Scientist: An arginine lies midway along a strand of our target, an EthD family reductase from Actinomycetota, and the binder is a nanobody whose CDR3 loop runs beside that strand.

The target sequence is: MFKAMIMLTRRDDLTHEQFAHWWLQEHAPMARELPDVRRIVFNLVEQTPDAPCDGITELWFDSREEFDAAYATEIGKNVAADSLAHLTSRLRLFVDEQSVA

The starting nanobody is: QVQLQESGGGLVQAGGSLRLSCAASGRTFSIFAMGWYRQAPGKEREFVATIDWGGSTSYADSVKGRFTISRDNAKNTVYLQMNSLKPEDTAVYYCAAQEETTSPGGSYERVAYIYWGQGTQVTVSS

In silico complex, binder last:
């Protein structure tokens, strides 16, 4: 199982509420259509003055190759483009998930 | 820091053409992927076109065959040629610059900064 964690920082002209509305109500339905994705979780980051980002997406795929292929499709390109249209930065971390409990 | 200034918007009849320009200042223009986005009233900002620093382009389905993105690195300027305009193209058009890095081992991908212009209004009348 392959996992990516994506940290999202909203565009400067968006409030946290505007970000959350777009992300959960408009972007999430698009993200659900990524080819071969096994699971998606959206985590709204608690709004504090020093919060390092606004949202964290978790994506599970069978492999890195399937992750890359999904984002190379027209659906995947549209998901990425929609995301970048609402952000000032995005960091994708590719992780080895370890269950400890 | 990068500053972006759009120009060339205006009012045009359906079927007409406009050419938008985006002048960049600050850091070296040629290292950025550049793009055009648009936002109609009451709608989310949406992707229109991108051009990477090597000149490779991509377009939203709704504008393919009608719009052309290009860049002039000597003038630090990106252009959007808009032909066969429709009322649905009415929006504020934003220029964006994005700085992308990838770790040597491929453990992360970062779009470190997305710089946005102030926007230019395009209105297409029927």
């Amino acid at each position: 199982m392959f996992k990516a964690m994506i940290m999202l920082t909203r565009r400067d002209d968006l409030t946290h509420e505007q970000f959350a509305h777009w992300w959960l109500q408009e972007h999430a339905p698009m993200a659900r259509e990524l080819p071969d994705v096994r699971r998606i979780v959206f985590n709204l980051v608690e709004q504090t003055p020093d919060a390092p980002c606004d949202g964290i997406t978790e994506l599970w795929f069978d492999s890195r190759e399937e992750f890359d292929a999904a984002y190379a499709t027209e659906i995947g390109k549209n998901v990425a483009a929609d995301s970048l249209a609402h952000l000032t930065s995005r960091l994708r971390l590719f992780v080895d998930e370890q269950s400890v409990a | 820091q990068v500053q972006l200034q759009e120009s060339g918007g205006g009012l045009v009849q359906a079927g007409g053409s406009l050419r938008l320009s985006c002048a960049a200042s600050g850091r070296t223009f040629s290292i950025f992927a550049m793009g055009w986005y648009r936002q109609a009233p009451g709608k989310e900002r949406e992707f229109v076109a991108t051009i990477d620093w090597g000149g490779s382009t991509s377009y939203a389905d709704s504008v393919k065959g009608r719009f052309t993105i290009s860049r002039d690195n000597a003038k630090n300027t990106v252009y959007l040629q808009m032909n066969s305009l429709k009322p649905e193209d009415t929006a504020v058009y934003y220029c964006a610059a994005q700085e992308e890095t990838t770790s040597p081992g491929g453990s992360y991908e970062r779009v470190a900064y997305i710089y946005w212009g102030q926007g230019t209004q395009v209105t297409v009348s029927s």

Colleague: That arginine is target R90. The structures and binding effects we discuss are all model predictions, not experimental findings. CDR3 pairs backbone to backbone with the target strand from T88 to F94, while the nanobody's framework rests against the target's helical residues A81, A85 and H86.

Scientist: Does A112I, in the binder's CDR3, favour binding or disfavour it?

Colleague: It is predicted to favour it greatly. The alanine only grazes target T88 and S89, whereas the isoleucine makes a backbone hydrogen bond with target R90. Isoleucine branches at its beta carbon and suits an extended chain, so it may hold the loop in shape for pairing. This becomes the working design.

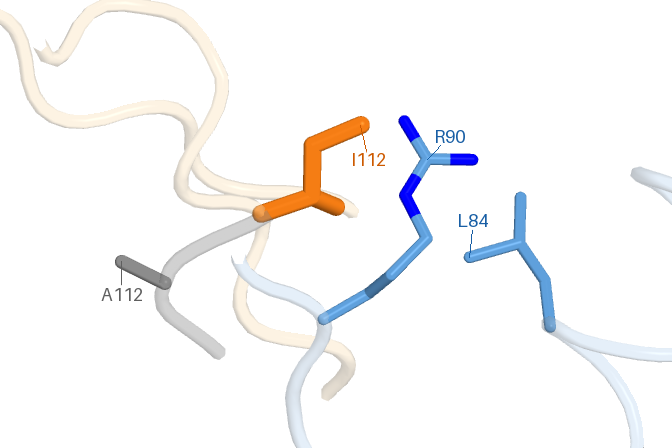
A112I is shown with target L84 and R90, with the old side chain gray, the new one orange and target residues blue. Throughout, dashed lines are the polar contacts of just the one model drawn; the description keeps to bonds found in a majority of the models.

Scientist: What would you anticipate from I114V, further along CDR3?

Colleague: A large decline in predicted binding. Binder I114 nestles against target L84, L87, T88 and S89 and pairs with the backbone of T88. Valine keeps the branching but merely brushes L84, L87 and T88, which suggests the missing carbon is needed to fill the space. I114 stays.

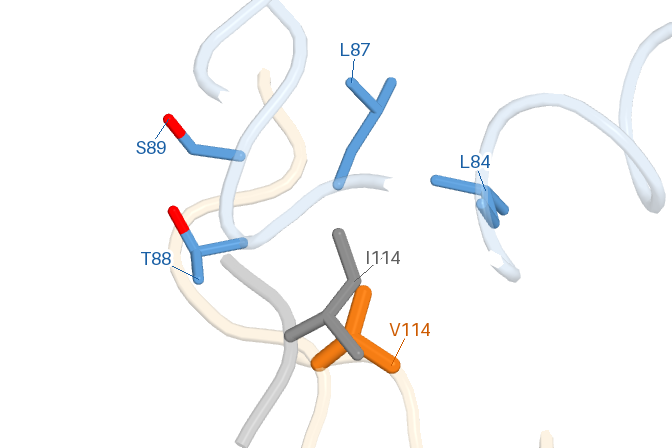
I114V is shown with target L84, L87, T88 and S89.

Scientist: Does I114Y leave the target bound more firmly than the working design does?

Colleague: No, far less firmly, by prediction. The tyrosine design cannot be placed reliably, so its contacts are unknown. An aromatic ring may be too bulky for the spot beside target L84 and L87.

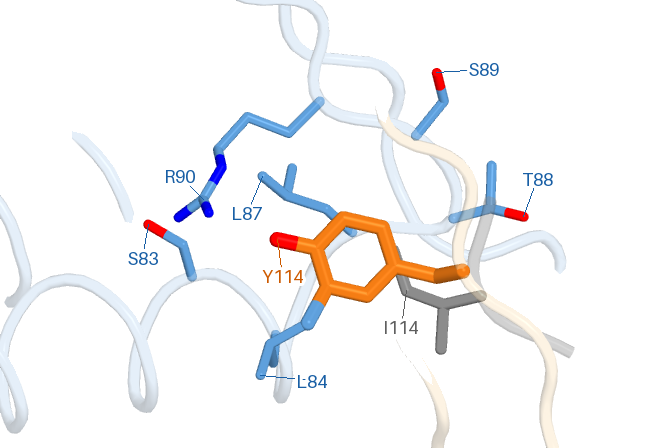
I114Y is shown with nearby target residues, including L84, L87, T88 and S89.

Scientist: What happens to affinity with I114K?

Colleague: Predicted affinity falls. The nanobody sits differently, and the lysine finds no lasting partner on the target. A charged side chain is probably a poor replacement where isoleucine lies against leucines.

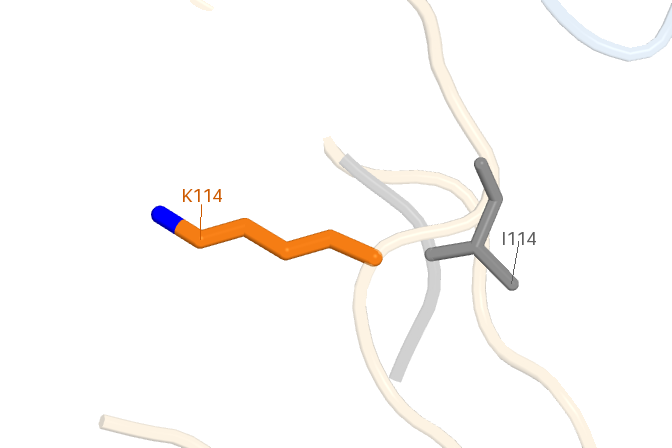
I114K is shown with the old binder laid onto the new pose and no target residue close enough to draw.

Scientist: Would I114E make a stronger or a weaker candidate?

Colleague: A much weaker one, as modelled. Again the pose changes, and the glutamate keeps none of the isoleucine's contacts. With either charge losing, this patch appears to need nonpolar packing. The working design retains I114.

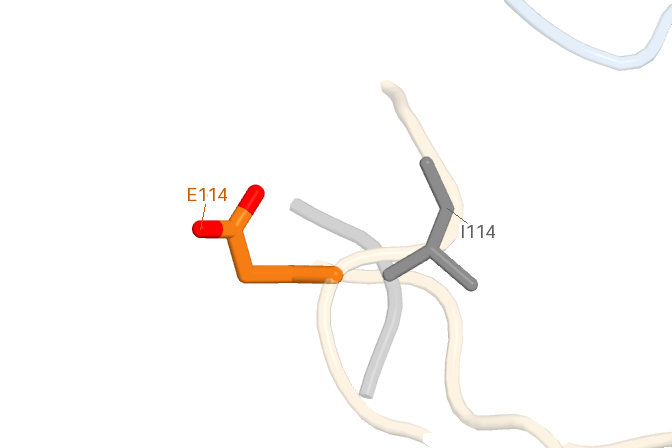
I114E is shown with the old binder laid onto the new pose and no target residue within drawing range.

Scientist: Back at binder position 112, does I112W favour binding or disfavour it?

Colleague: It strongly disfavours it in the predictions. The isoleucine's backbone bond to target R90 gives way to a complex too uncertain to read. Tryptophan's bulk may hinder the pairing, though no contact confirms that.

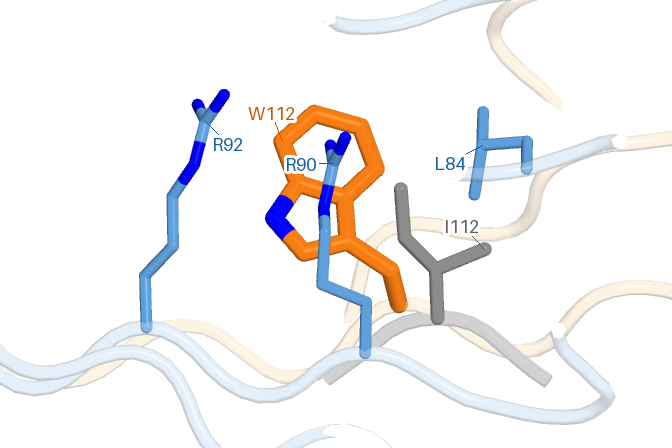
I112W is shown with target L84, R90 and R92.

Scientist: What outcome would you expect from I112S?

Colleague: A steep decline in computed binding, again without a trustworthy pose. Small, polar serine lacks both isoleucine's greasy surface and its preference for strands, and either loss could unsettle the pairing with target R90.

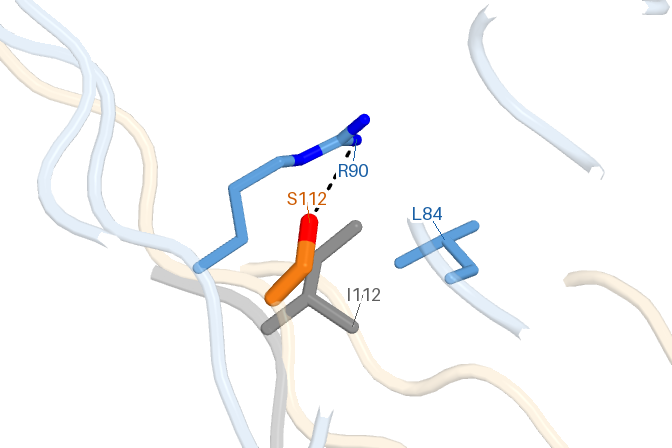
I112S is shown with target L84 and R90.

Scientist: Is the target held more firmly with I112Q?

Colleague: No, it is predicted to be held far less firmly. Glutamine loses the bond to target R90 and only skims T88 and S89. Binder E109 replaces R110 as the backbone partner of target R92, binder S107 pairs with target F94, and framework R45 loses its salt bridge to target D13. The loop seems to slip along the strand. I112 stays.

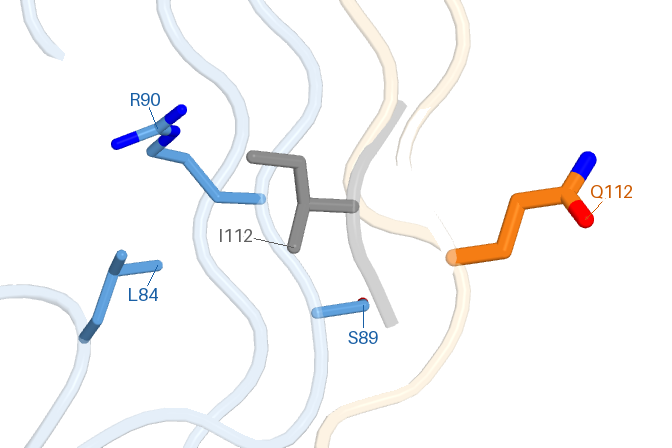
I112Q is shown with target L84, S89 and R90.

Scientist: How does affinity respond to E109Y in CDR3?

Colleague: Modelled affinity rises. In the working design the glutamate has no persistent contact, while tyrosine lightly touches target L91, R92, L93 and F94. Binder Y108 also gains a backbone bond with target F94, so tyrosine may help extend the pairing, although binder R110 now lies near the like charge of target R92. E109Y is carried forward.

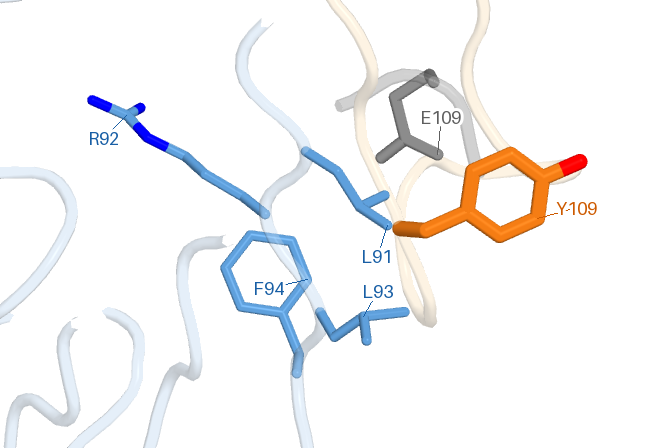
E109Y is shown with target L91, R92, L93 and F94, with the old binder laid onto the new pose.

Scientist: Would the I112E design be stronger or weaker?

Colleague: Weaker, by prediction. Glutamate preserves the backbone bond to target R90 and adds salt bridges to target R90 and R92, so the contacts alone don't explain the loss. Perhaps those charge pairs cannot repay giving up isoleucine's shape.

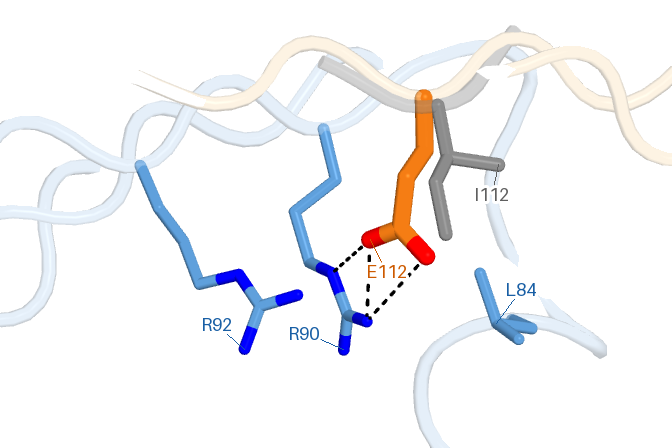
I112E is shown with target L84, R90 and R92.

Scientist: Does I112L help binding or hinder it?

Colleague: It is computed to hinder it. Leucine keeps the backbone bond and rests against target L84 and R90, and binder S107 gains a hydrogen bond to target R64. None of that accounts for a decline. Since leucine has the same size but branches further out, I infer that beta branching matters here. I112 remains.

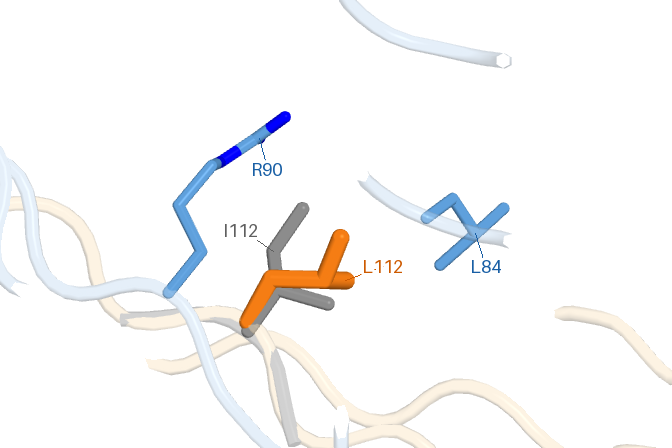
I112L is shown with target L84 and R90.

Scientist: What would you anticipate from R110N, also in CDR3?

Colleague: An improvement in predicted binding. The binder's arginine sits close to target R64 and R92, both positive. Asparagine removes that likely repulsion, keeps the backbone pairing with R92 and adds a hydrogen bond to target R90. This apparently outweighs binder V111 losing its packing against target L91. R110N joins the working design.

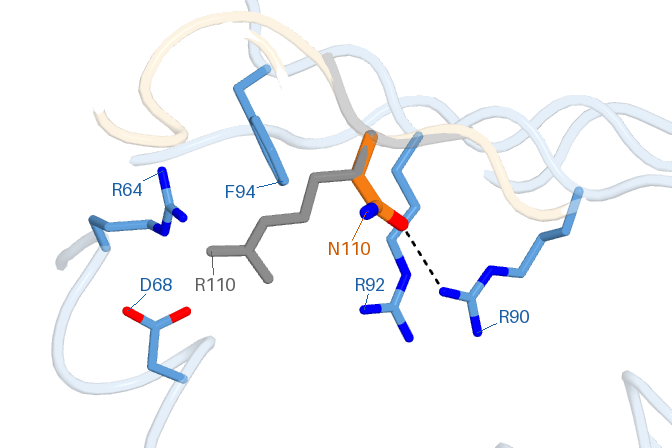
R110N is shown with target R64, D68, R90, R92 and F94.

Scientist: Does S107N give a firmer hold on the target?

Colleague: No, the modelled hold is about as firm. Serine and asparagine at this CDR3 position both make only glancing contact with target R64 and F94, so S107 is kept.

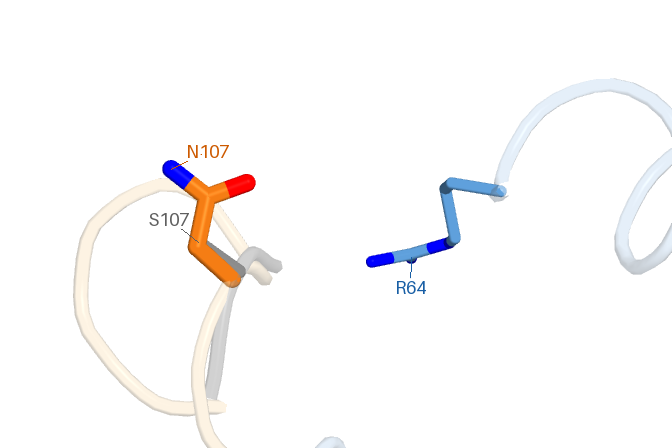
S107N is shown with target R64.

Scientist: What happens to affinity with S107D?

Colleague: Predicted affinity holds steady. Aspartate could in principle pair with target R64, but like serine it just grazes R64 and F94, forming no salt bridge. The substitution is not taken up.

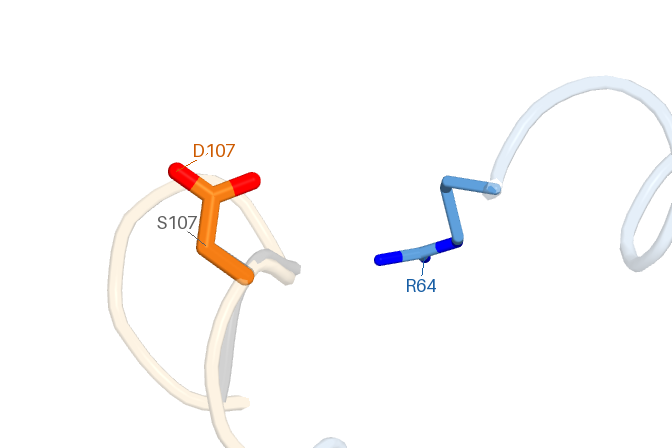
S107D is shown with target R64.

Scientist: Would Y113K, between the CDR3 isoleucines, make a stronger or a weaker candidate?

Colleague: Stronger, the predictions say. Tyrosine lies against target S89, while lysine scarcely reaches target T88 and S89, so the contacts offer no clear reason for the gain. Y113K enters the working design.

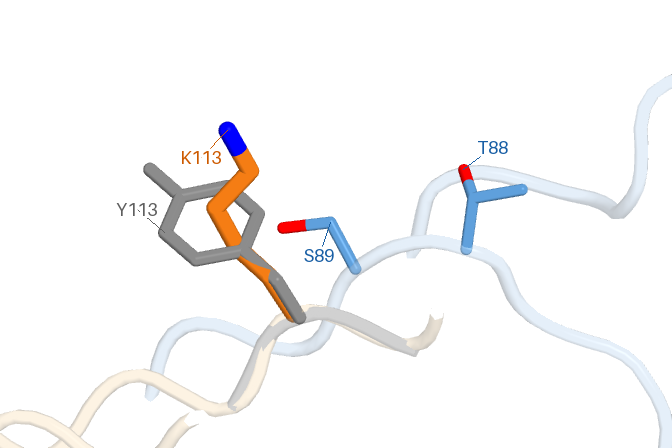
Y113K is shown with target T88 and S89.

Scientist: In this working design, does I112A favour binding or disfavour it?

Colleague: It disfavours it, as computed. Alanine keeps the backbone bond to target R90 and leans on that residue, which also gains a salt bridge from binder E100. However, the packing that isoleucine now makes with target L84 disappears. That loss, or alanine's weaker strand preference, may be the cost. I112 stays.

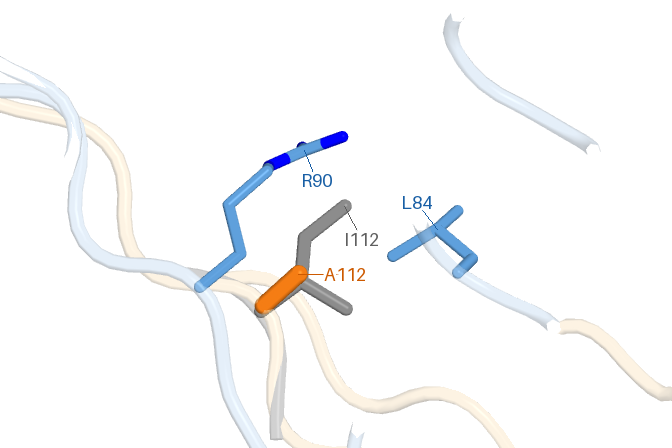
I112A is shown with target L84 and R90.

Scientist: What would you expect from K113N?

Colleague: Essentially no change in predicted binding. Asparagine forms a hydrogen bond with target S89, which lysine only brushes, but such a bond may simply replace one to water. K113 is retained.

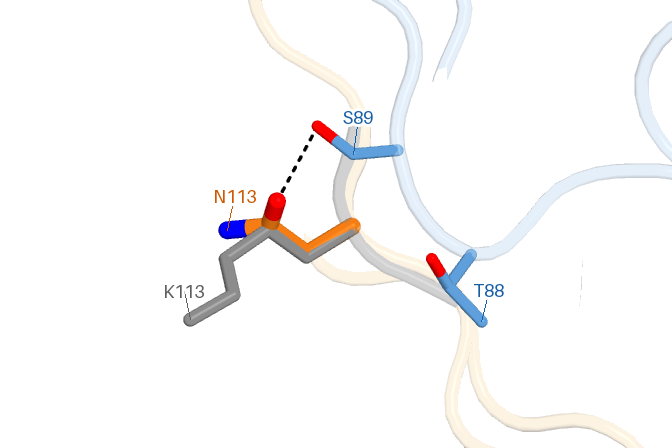
K113N is shown with target T88 and S89.

Scientist: With the loop as it now stands, does I112Q bind the target more firmly?

Colleague: No, less firmly in the predictions. This time glutamine keeps the backbone pairing with target R90 and adds a hydrogen bond to it. But the packing against target L84 goes, and binder N110 loses its own bond to R90, so the amides may be competing. The working design is unchanged.

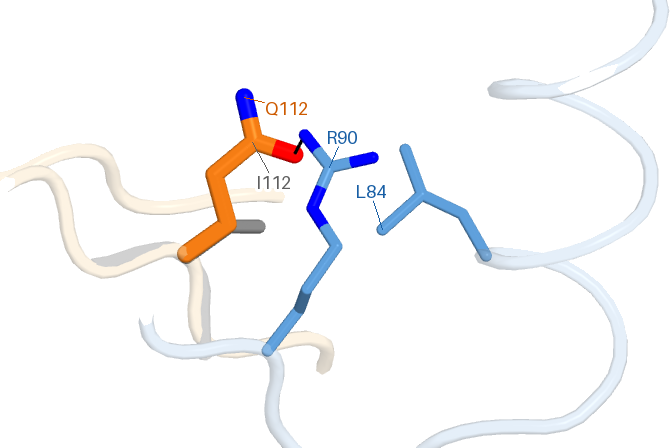
I112Q is shown with target L84 and R90.

Scientist: What does G105S, earlier in CDR3, do to affinity?

Colleague: Computed affinity stays about level. Neither glycine nor serine is in consistent contact with the target, which fits that indifference. G105 stays.

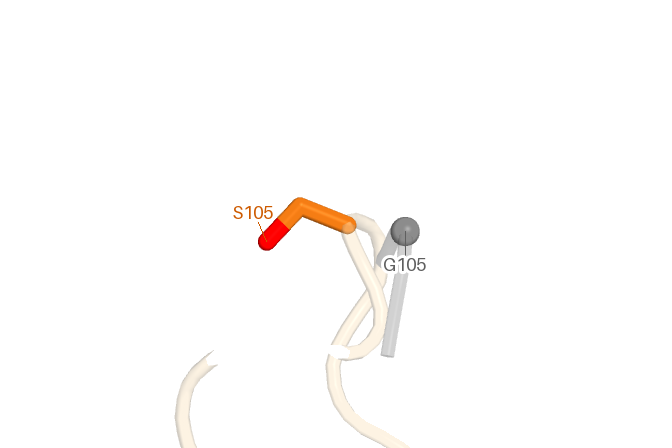
G105S is shown with no target residue close enough to draw.

Scientist: Which design comes out best overall?

Colleague: The one carrying E109Y+R110N+A112I+Y113K, which is predicted to bind far better than the start and has a confidently modelled interface.

Its sequence is: QVQLQESGGGLVQAGGSLRLSCAASGRTFSIFAMGWYRQAPGKEREFVATIDWGGSTSYADSVKGRFTISRDNAKNTVYLQMNSLKPEDTAVYYCAAQEETTSPGGSYYNVIKIYWGQGTQVTVSS

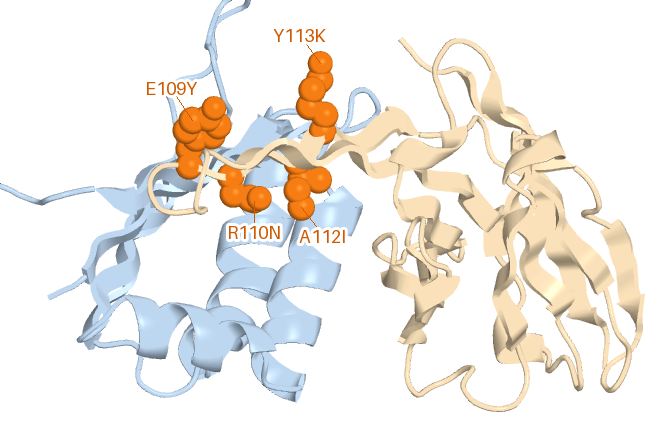
The whole final complex is shown with the target pale blue, the binder pale orange and the side chains that differ from the start as orange spheres.

Scientist: So what does this target want from a binder?

Colleague: The predictions favour a CDR3 that lies alongside the target as an extra strand, with binder Y108, N110, I112 and I114 pairing with the backbones of target F94, R92, R90 and T88, respectively. Isoleucine is preferred at both 112 and 114 over every alternative tried, probably because it combines a strand-forming shape with a close nonpolar fit beside target L84. Binder position 110, among the target's arginines, does better with a neutral hydrogen-bonding side chain than with another arginine. At 109 tyrosine beats glutamate, while 113 does better with lysine than tyrosine and accepts asparagine about equally. Positions 105 and 107 tolerate the small polar substitutions tried.

The framework completes the modelled interface, with Y37 and F47 against target A85 and A81, E44 at target H86, R45 bridging to target D13, and W116 against target R11 and A85, although no substitution tests these.

The predictions argue against shrinking, enlarging or charging either isoleucine, against even leucine at 112, and against trading that position's fit for an extra salt bridge or hydrogen bond.